# Substitutions in a nanobody against a Pseudomonas immunity protein

The target was an immunity protein 45 domain-containing protein from Pseudomonas, or possibly one domain of it.

Target sequence: MEGVKLVDSLAPAITRGQIFRLPARWPYEEIVEFMVVDIPDEQYGHSIAVASGNKAGLLVVRLPVESCFSGTREISREWLIENWAKWVYPDCPVGNVYLFKQTDVPSNLIER

Starting nanobody, numbered sequentially rather than by an antibody scheme: QWQLVESGGGLVQAGGSLRLSCTASGFTFSLYEFAWYRQTAGNEREWVAFITDGGTTYYAKSVKGRFTISRDNAKNTVYLQMNSLKPEDTAVYYCATQPAVYTDDNGPHWGQGTPVTVSS

Predicted structure:
């Protein structure tokens, strides 16, 4: 099961609970996942937190209100692509970032 | 095999209306989300509207309030109702789709396009 590249997705907005998977450098593992989280605040958009590995739970960034898709608290995909290096993680080009709607529980665990 | 077929394009005067259709086959329609894009000569495709598998809609600022995307899962069809058309809306309109959930099919998949000309 693979996600879609962030740059190729048709969705104009990225929502709470969605996951970015990307190659990374120390202090992250060689592959890291970030998750869009919902932090209530009229001054900021969504935040992004680490979702995998030894750094899971740490904040990556609190996005500015300009990141919001018009009239919502959702992240504008276009803004994020244009601003990925400045705001999120410059060590990974945005073209290498994969987007996932959510992680499913492995089917073998569900069926037993 | 997936297939997207757009129809409904044509020539219309400014202020008029058109309804585009996108009929899909070759996949489970209700598990897919859909977009309309448009393209003018010499430019990259521009996003117009998007609808999730659950029916939530999004619009580009330039069309919000004038265009409506909708879907009919029983007919495997996505629509774009275009009202209050302007000459700036002249373009080839493309339907596109991608899975709403993770599958072996990563998309996106594109239709062939339907031309729309808005005359002043």

Every structure and outcome here came from computation, not from an experiment.

## Tyr58 to Met and Asn106 to Gln

With the binder's Tyr58 changed to Met and Asn106 to Gln, predicted binding stayed about level with the starting design, which remained the current lead. In CDR2, Tyr58 had rested against target Pro12, Phe69 and Glu74, hydrogen-bonding to the glutamate. Methionine lost Glu74 but kept Pro12 and Phe69 and added Ala13, so nonpolar contact may have compensated. Position 106, in CDR3, only grazed the target's N-terminus either way.

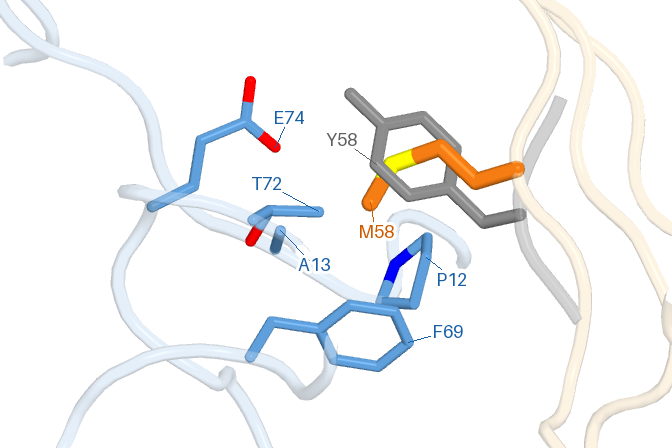
Tyr58 to Met, with the old side chain gray, the new one orange, and target Pro12, Ala13, Phe69 and Glu74 blue. Each close-up shows one of several predicted models, with close polar atoms joined by dashes; the description keeps to bonds found in a majority of the models.

## Ala96 to Phe

Predicted binding for the Ala96 to Phe mutant was far weaker than for the current lead. This small CDR3 residue had sat directly against target Leu10, which binder Tyr37, Phe50, Pro108 and Trp110 also surrounded. The mutant could not be placed reliably on the target, but a phenyl ring plausibly took space the leucine needed.

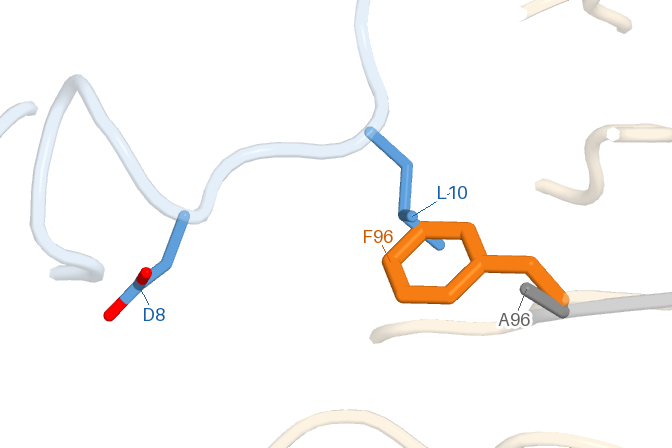
Ala96 to Phe, overlaid on the earlier design's pose, with target Asp8 and Leu10.

## Glu33 to Asp, Tyr59 to Val and Pro108 to Asn

The computed verdict on Glu33 to Asp, Tyr59 to Val and Pro108 to Asn was that together they mattered little. In CDR1, the shorter acid preserved the salt bridge to target Lys101. Position 59 stayed marginal to target Phe69, while Asn108 kept proline's contact with target Leu10 and added a hydrogen bond to the Asp8 backbone, without evident net benefit.

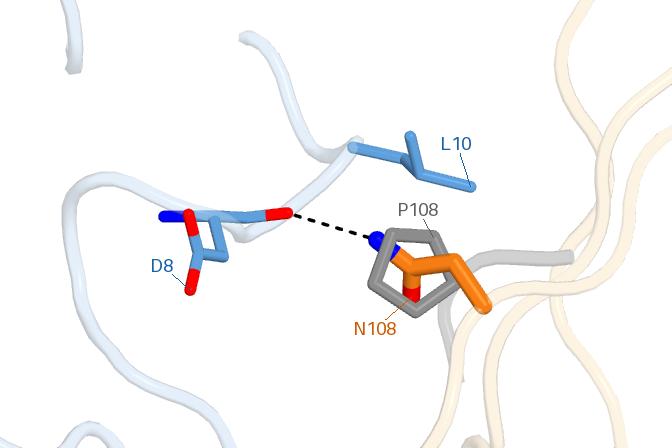
Pro108 to Asn beside target Asp8 and Leu10.

## Tyr58 to Asp

Changing Tyr58 to Asp seemed to hurt predicted binding. Aspartate still touched target Pro12 and Phe69, but the hydrogen bond to Glu74 gave way to a close approach of negative charges. Both repulsion and loss of the broad ring may have contributed.

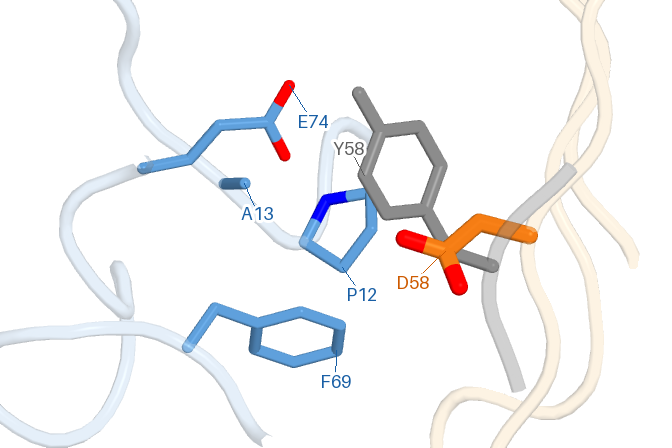
Tyr58 to Asp among target Pro12, Ala13, Phe69 and Glu74.

## Tyr58 to Phe, Ala100 to Val and Tyr102 to Phe

The modelled effect of Tyr58 to Phe, Ala100 to Val and Tyr102 to Phe was to weaken binding. Phe58 kept the ring contacts and added target Ala13, but had no hydroxyl for Glu74. In CDR3, position 100 still only brushed target Lys101. Phe102 stayed on target Phe100 while exchanging Met1 for Val4, Leu99 and Lys101, and binder Asn106 gained a hydrogen bond to the target's Glu2 backbone. The missing hydroxyl at 58 was a reasonable suspect, though it was not isolated.

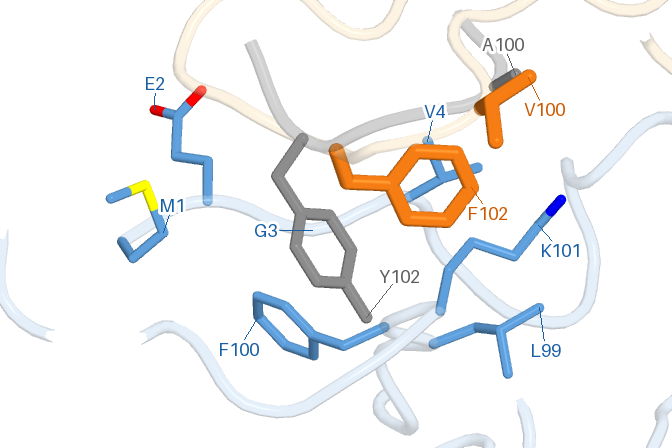
Tyr102 to Phe and Ala100 to Val near target Met1, Val4, Leu99, Phe100 and Lys101.

## Tyr58 to Arg and Thr103 to Asp

For Tyr58 to Arg with Thr103 to Asp, predicted affinity came out essentially flat. Arginine lay against target Pro12 and Phe69 and made a salt bridge with Glu74, so its long stem and charged tip may have stood in for tyrosine's ring and hydroxyl. Binder position 103 remained at the fringe of the target's N-terminus. The starting design was still the current lead.

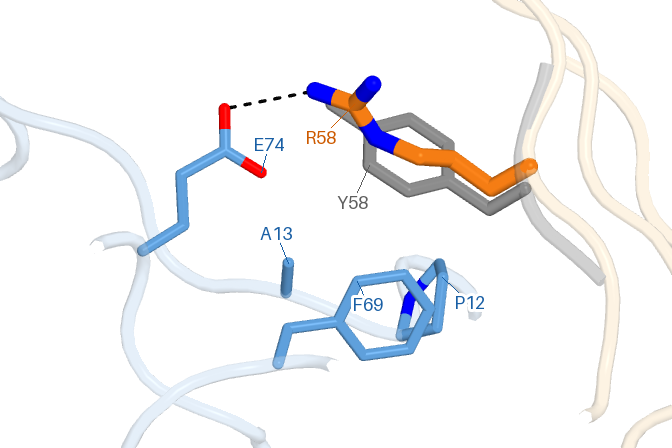
Tyr58 to Arg with target Pro12, Ala13, Phe69 and Glu74.

## Gln98 to Glu

With Gln98 changed to Glu, predicted binding improved, and this mutant became the current lead. The CDR3 glutamine had nestled against target Ser9 and Leu10, hydrogen-bonding to the serine and to the leucine's backbone. Glutamate, nearly identical in shape, retained all of that and added a salt bridge to target Lys101. The gain probably came from supplying a complementary charge without disturbing the fit.

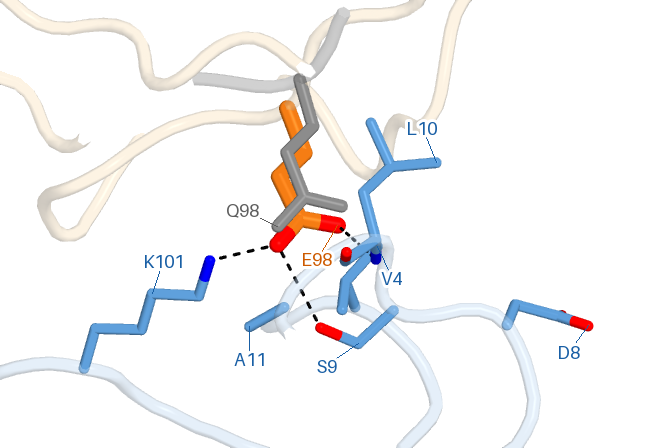
Gln98 to Glu with target Ser9, Leu10 and Lys101.

## Tyr58 to Phe and Pro99 to Ile

Modelled binding strength for Tyr58 to Phe with Pro99 to Ile fell far below that of the current lead. No dependable complex emerged. Phenylalanine could not make the hydrogen bond to target Glu74, and Pro99, though hardly in contact with target Lys101, may have stiffened CDR3 beside Glu98. Either loss could have mattered.

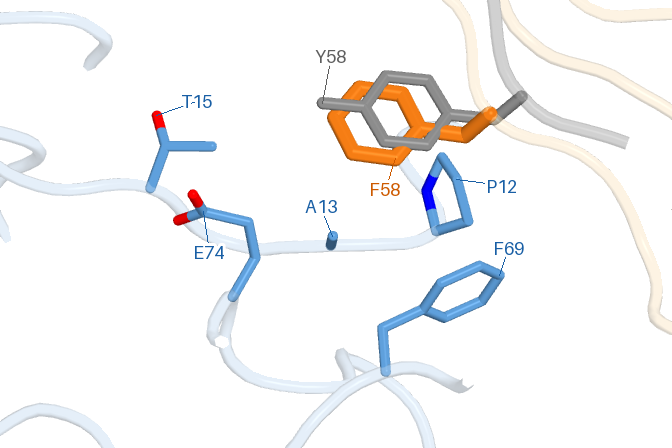
Tyr58 to Phe with target Pro12, Ala13, Phe69 and Glu74.

## Tyr58 to Asn

Tyr58 to Asn was judged strongly detrimental in the prediction. Asparagine still met target Pro12 and Phe69 but no longer engaged Glu74. Since it was uncharged, repulsion could not explain this loss. More likely a short polar side chain, like aspartate earlier, offered neither tyrosine's reach nor methionine's nonpolar surface.

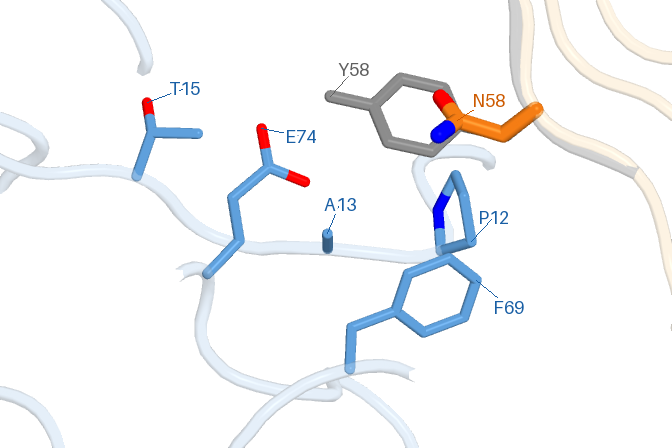
Tyr58 to Asn with target Pro12, Ala13, Phe69 and Glu74.

## Phe50 to Val, Tyr58 to Leu and Ala96 to Val

Combining Phe50 to Val, Tyr58 to Leu and Ala96 to Val appeared to hurt predicted binding badly, and left the binder's placement uncertain. Phe50, in CDR2, had covered target Leu10, Ala11 and Pro12. The substitutions shrank that cover, removed the hydrogen bond to target Glu74 and added bulk beside Leu10. Their shares could not be separated, but hydrophobic character alone was apparently insufficient.

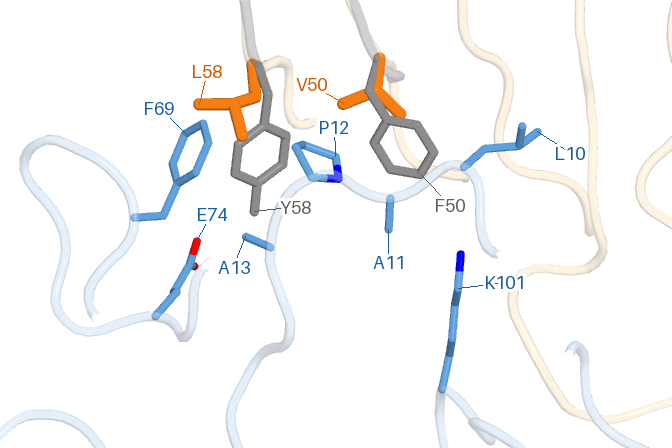
Tyr58 to Leu and Phe50 to Val, overlaid on the earlier design's pose, with target Leu10, Pro12, Phe69 and Glu74.

## Thr97 to Pro

What Thr97 to Pro did to predicted binding was weaken it severely. The threonine had scarcely touched target Leu10, and the mutant gave no trustworthy arrangement, so contacts did not explain the result. Proline restricts the backbone and lacks an amide hydrogen, and it may have distorted the segment carrying binder Ala96 and Glu98.

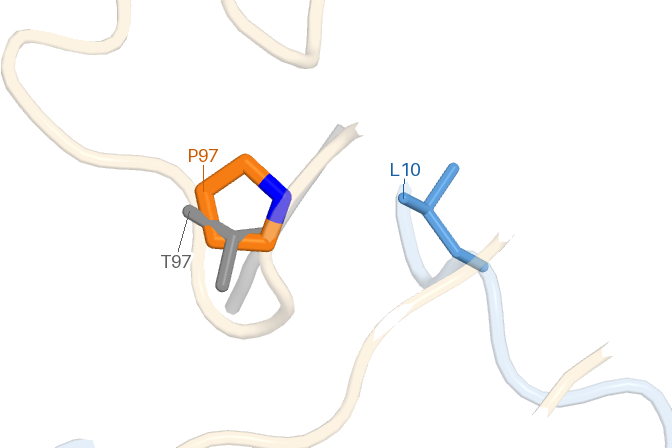
Thr97 to Pro near target Leu10.

## Glu33 to Asp, Ala100 to Ser and Val101 to His

Expected affinity went up with Glu33 to Asp, Ala100 to Ser and Val101 to His, and all three joined Glu98 in the current lead. Val101 had simply leaned on target Gln102, whereas histidine also hydrogen-bonded to it and to target Asp104. Binder Asp53 gained a hydrogen bond to Gln102 as well. Asp33 kept the salt bridge to target Lys101, and Ser100 remained peripheral. The new polar network was a plausible cause, although no substitution could be credited alone.

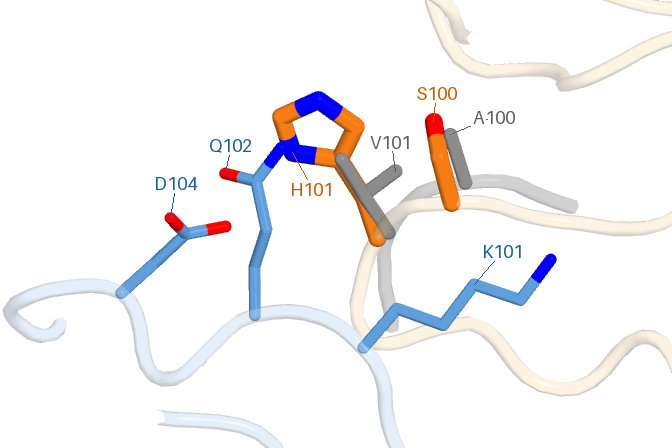
Val101 to His and Ala100 to Ser with target Lys101, Gln102 and Asp104.

## Tyr58 to Val and Ser100 to Tyr

With Tyr58 changed to Val and Ser100 to Tyr, predicted binding deteriorated sharply from the current lead. The complex was too uncertain to read new contacts from. Valine was probably too short to span target Pro12, Ala13, Phe69 and Glu74 as tyrosine had, while a large ring at 100 may have crowded target Lys101 and Gln102.

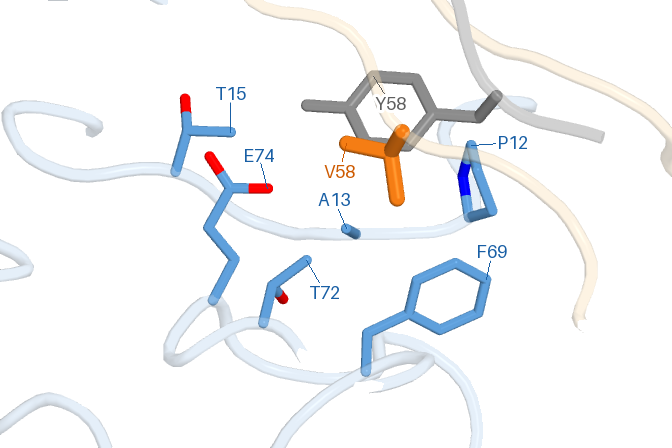
Tyr58 to Val with target Pro12, Ala13, Phe69 and Glu74.

## Asp33 to Ser, Phe50 to Met and Asp105 to Asn

Computed binding for the mutant carrying Asp33 to Ser, Phe50 to Met and Asp105 to Asn was much weaker than for the current lead, with no convincing bound geometry. Serine removed a charge that had paired with target Lys101, and flexible methionine replaced the flat ring over target Leu10, Ala11 and Pro12. Binder Asp105 had made no persistent contact, so the other two substitutions were the likelier causes.

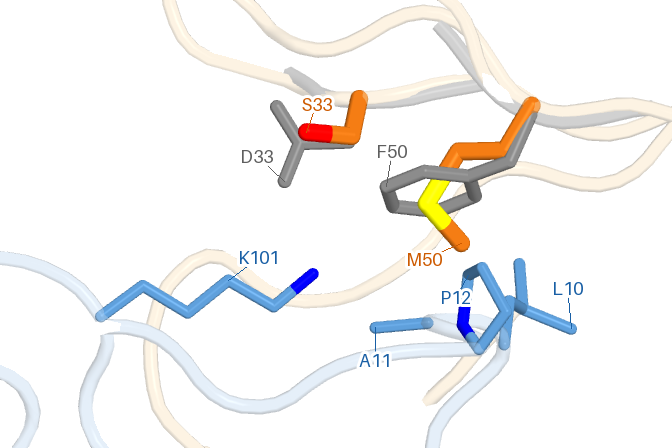
Phe50 to Met and Asp33 to Ser, overlaid on the earlier design's pose, with target Leu10, Ala11, Pro12 and Lys101.

## Gly107 to Glu

The predicted verdict on Gly107 to Glu was unfavorable. This CDR3 glycine had lightly touched target Val4. Glutamate found no lasting partner, and neighboring Pro108 settled against Val4 instead. Those contacts explained little, though the loop may have needed glycine's small size or backbone freedom.

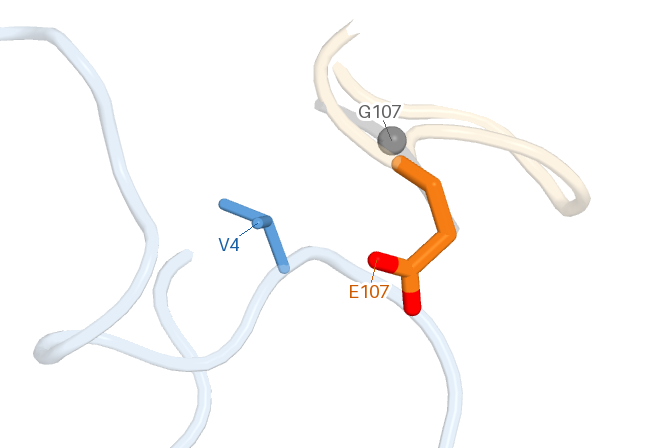
Gly107 to Glu near target Val4.

## Tyr102 to Asp and Thr103 to Ser

Changing the binder's Tyr102 to Asp and Thr103 to Ser seemed to help predicted binding, and both were carried into the current lead. Tyr102 had been lying against target Phe100 and hydrogen-bonding to Arg21. Asp102 instead made a main-chain hydrogen bond with the backbone of target Gln102, and both touched and hydrogen-bonded to target Thr103. Binder Ser100 now also paired with the Gln102 backbone, while position 103 still only skimmed target Glu2. Together, the substitutions may have let CDR3 align more closely with this target loop.

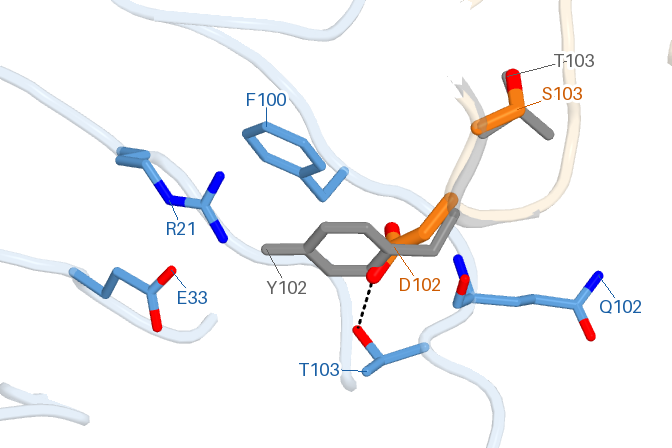
Tyr102 to Asp and Thr103 to Ser with the target's Arg21, Phe100, Gln102 and Thr103.

## Thr28 to Ile, Ser100 to Asp and Asn106 to Trp

The effect of Thr28 to Ile, Ser100 to Asp and Asn106 to Trp was to weaken modelled binding greatly, leaving no well-defined complex. Thr28, in CDR1, had lacked any consistent contact, but Ser100 and Asn106 had hydrogen-bonded to the target backbone at Gln102 and Gly3, respectively. Added charge at 100 or bulk at 106 could have disrupted those close approaches.

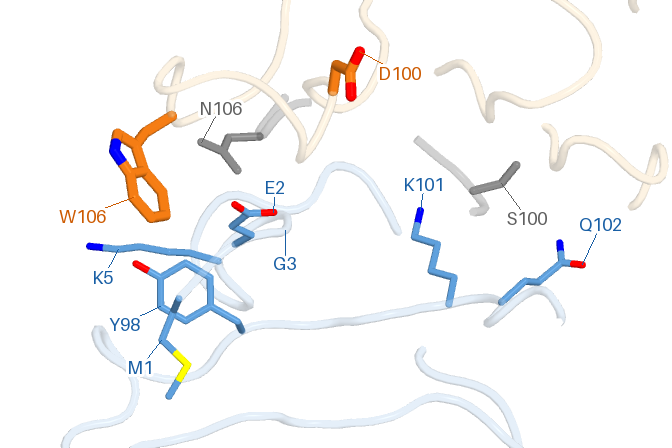
Asn106 to Trp and Ser100 to Asp, overlaid on the earlier design's pose, with target Glu2, Gly3, Lys101 and Gln102.

## Asp33 to Glu, Ser100 to Ala and Asp102 to Tyr

For Asp33 to Glu, Ser100 to Ala and Asp102 to Tyr, all returns to starting residues, predicted affinity went down. The salt bridge to target Lys101 survived, but both backbone pairings with target Gln102 disappeared, as did its hydrogen bond with binder Asp53. Tyr102 returned to target Phe100 and left target Thr103. This supported the inference that pairing along the target loop was worth more than the aromatic contact.

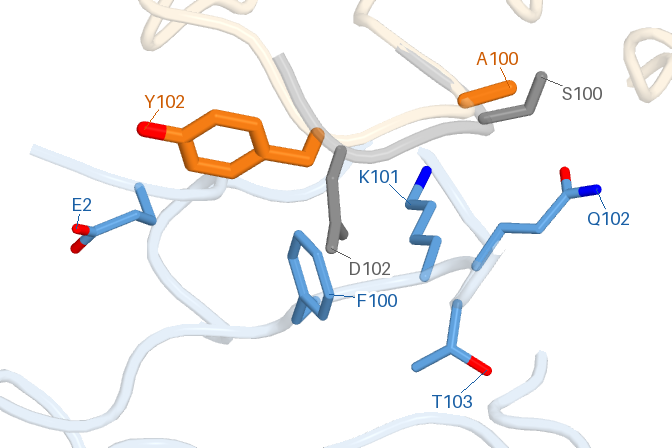
Asp102 to Tyr and Ser100 to Ala with target Phe100, Lys101, Gln102 and Thr103.

## The final design and what the target favored

The best design was the one reached with Tyr102 to Asp and Thr103 to Ser, which also carried Glu33 to Asp, Gln98 to Glu, Ala100 to Ser and Val101 to His. Its interface was confidently modelled, and its predicted binding was far better than at the start.

Final sequence: QWQLVESGGGLVQAGGSLRLSCTASGFTFSLYDFAWYRQTAGNEREWVAFITDGGTTYYAKSVKGRFTISRDNAKNTVYLQMNSLKPEDTAVYYCATEPSHDSDDNGPHWGQGTPVTVSS

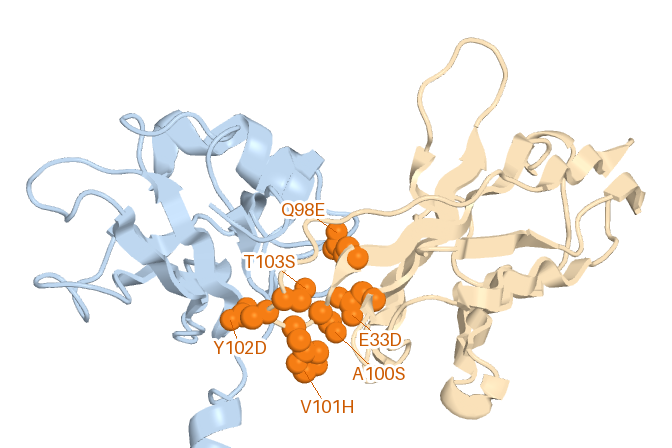
The whole final complex, with the target pale blue, the binder pale orange and side chains that differ from the start as orange spheres.

The predictions favored a snug nonpolar pocket for target Leu10, built from binder Ala35, Tyr37, Phe50, Ala96, Pro108 and Trp110, with position 96 kept small. Binder Trp47 and Tyr58 covered target Pro12 and Phe69. Nothing tried at 58 surpassed tyrosine, which also reached target Glu74, although the long side chains of methionine and arginine were tolerated in combinations.

Around that core, they favored acids at binder positions 33 and 98 for target Lys101, and a polar CDR3 stretch of Ser100, His101 and Asp102 hydrogen-bonding along target Gln102 to Asp104. They argued against short polar residues at 58, a large ring at 96, proline at 97 and glutamate at 107. Less certainly, because these came only in combinations, they disfavored giving up the binder's Phe50, Pro99 or acid at 33, and placing bulky aromatics at 100 or 106.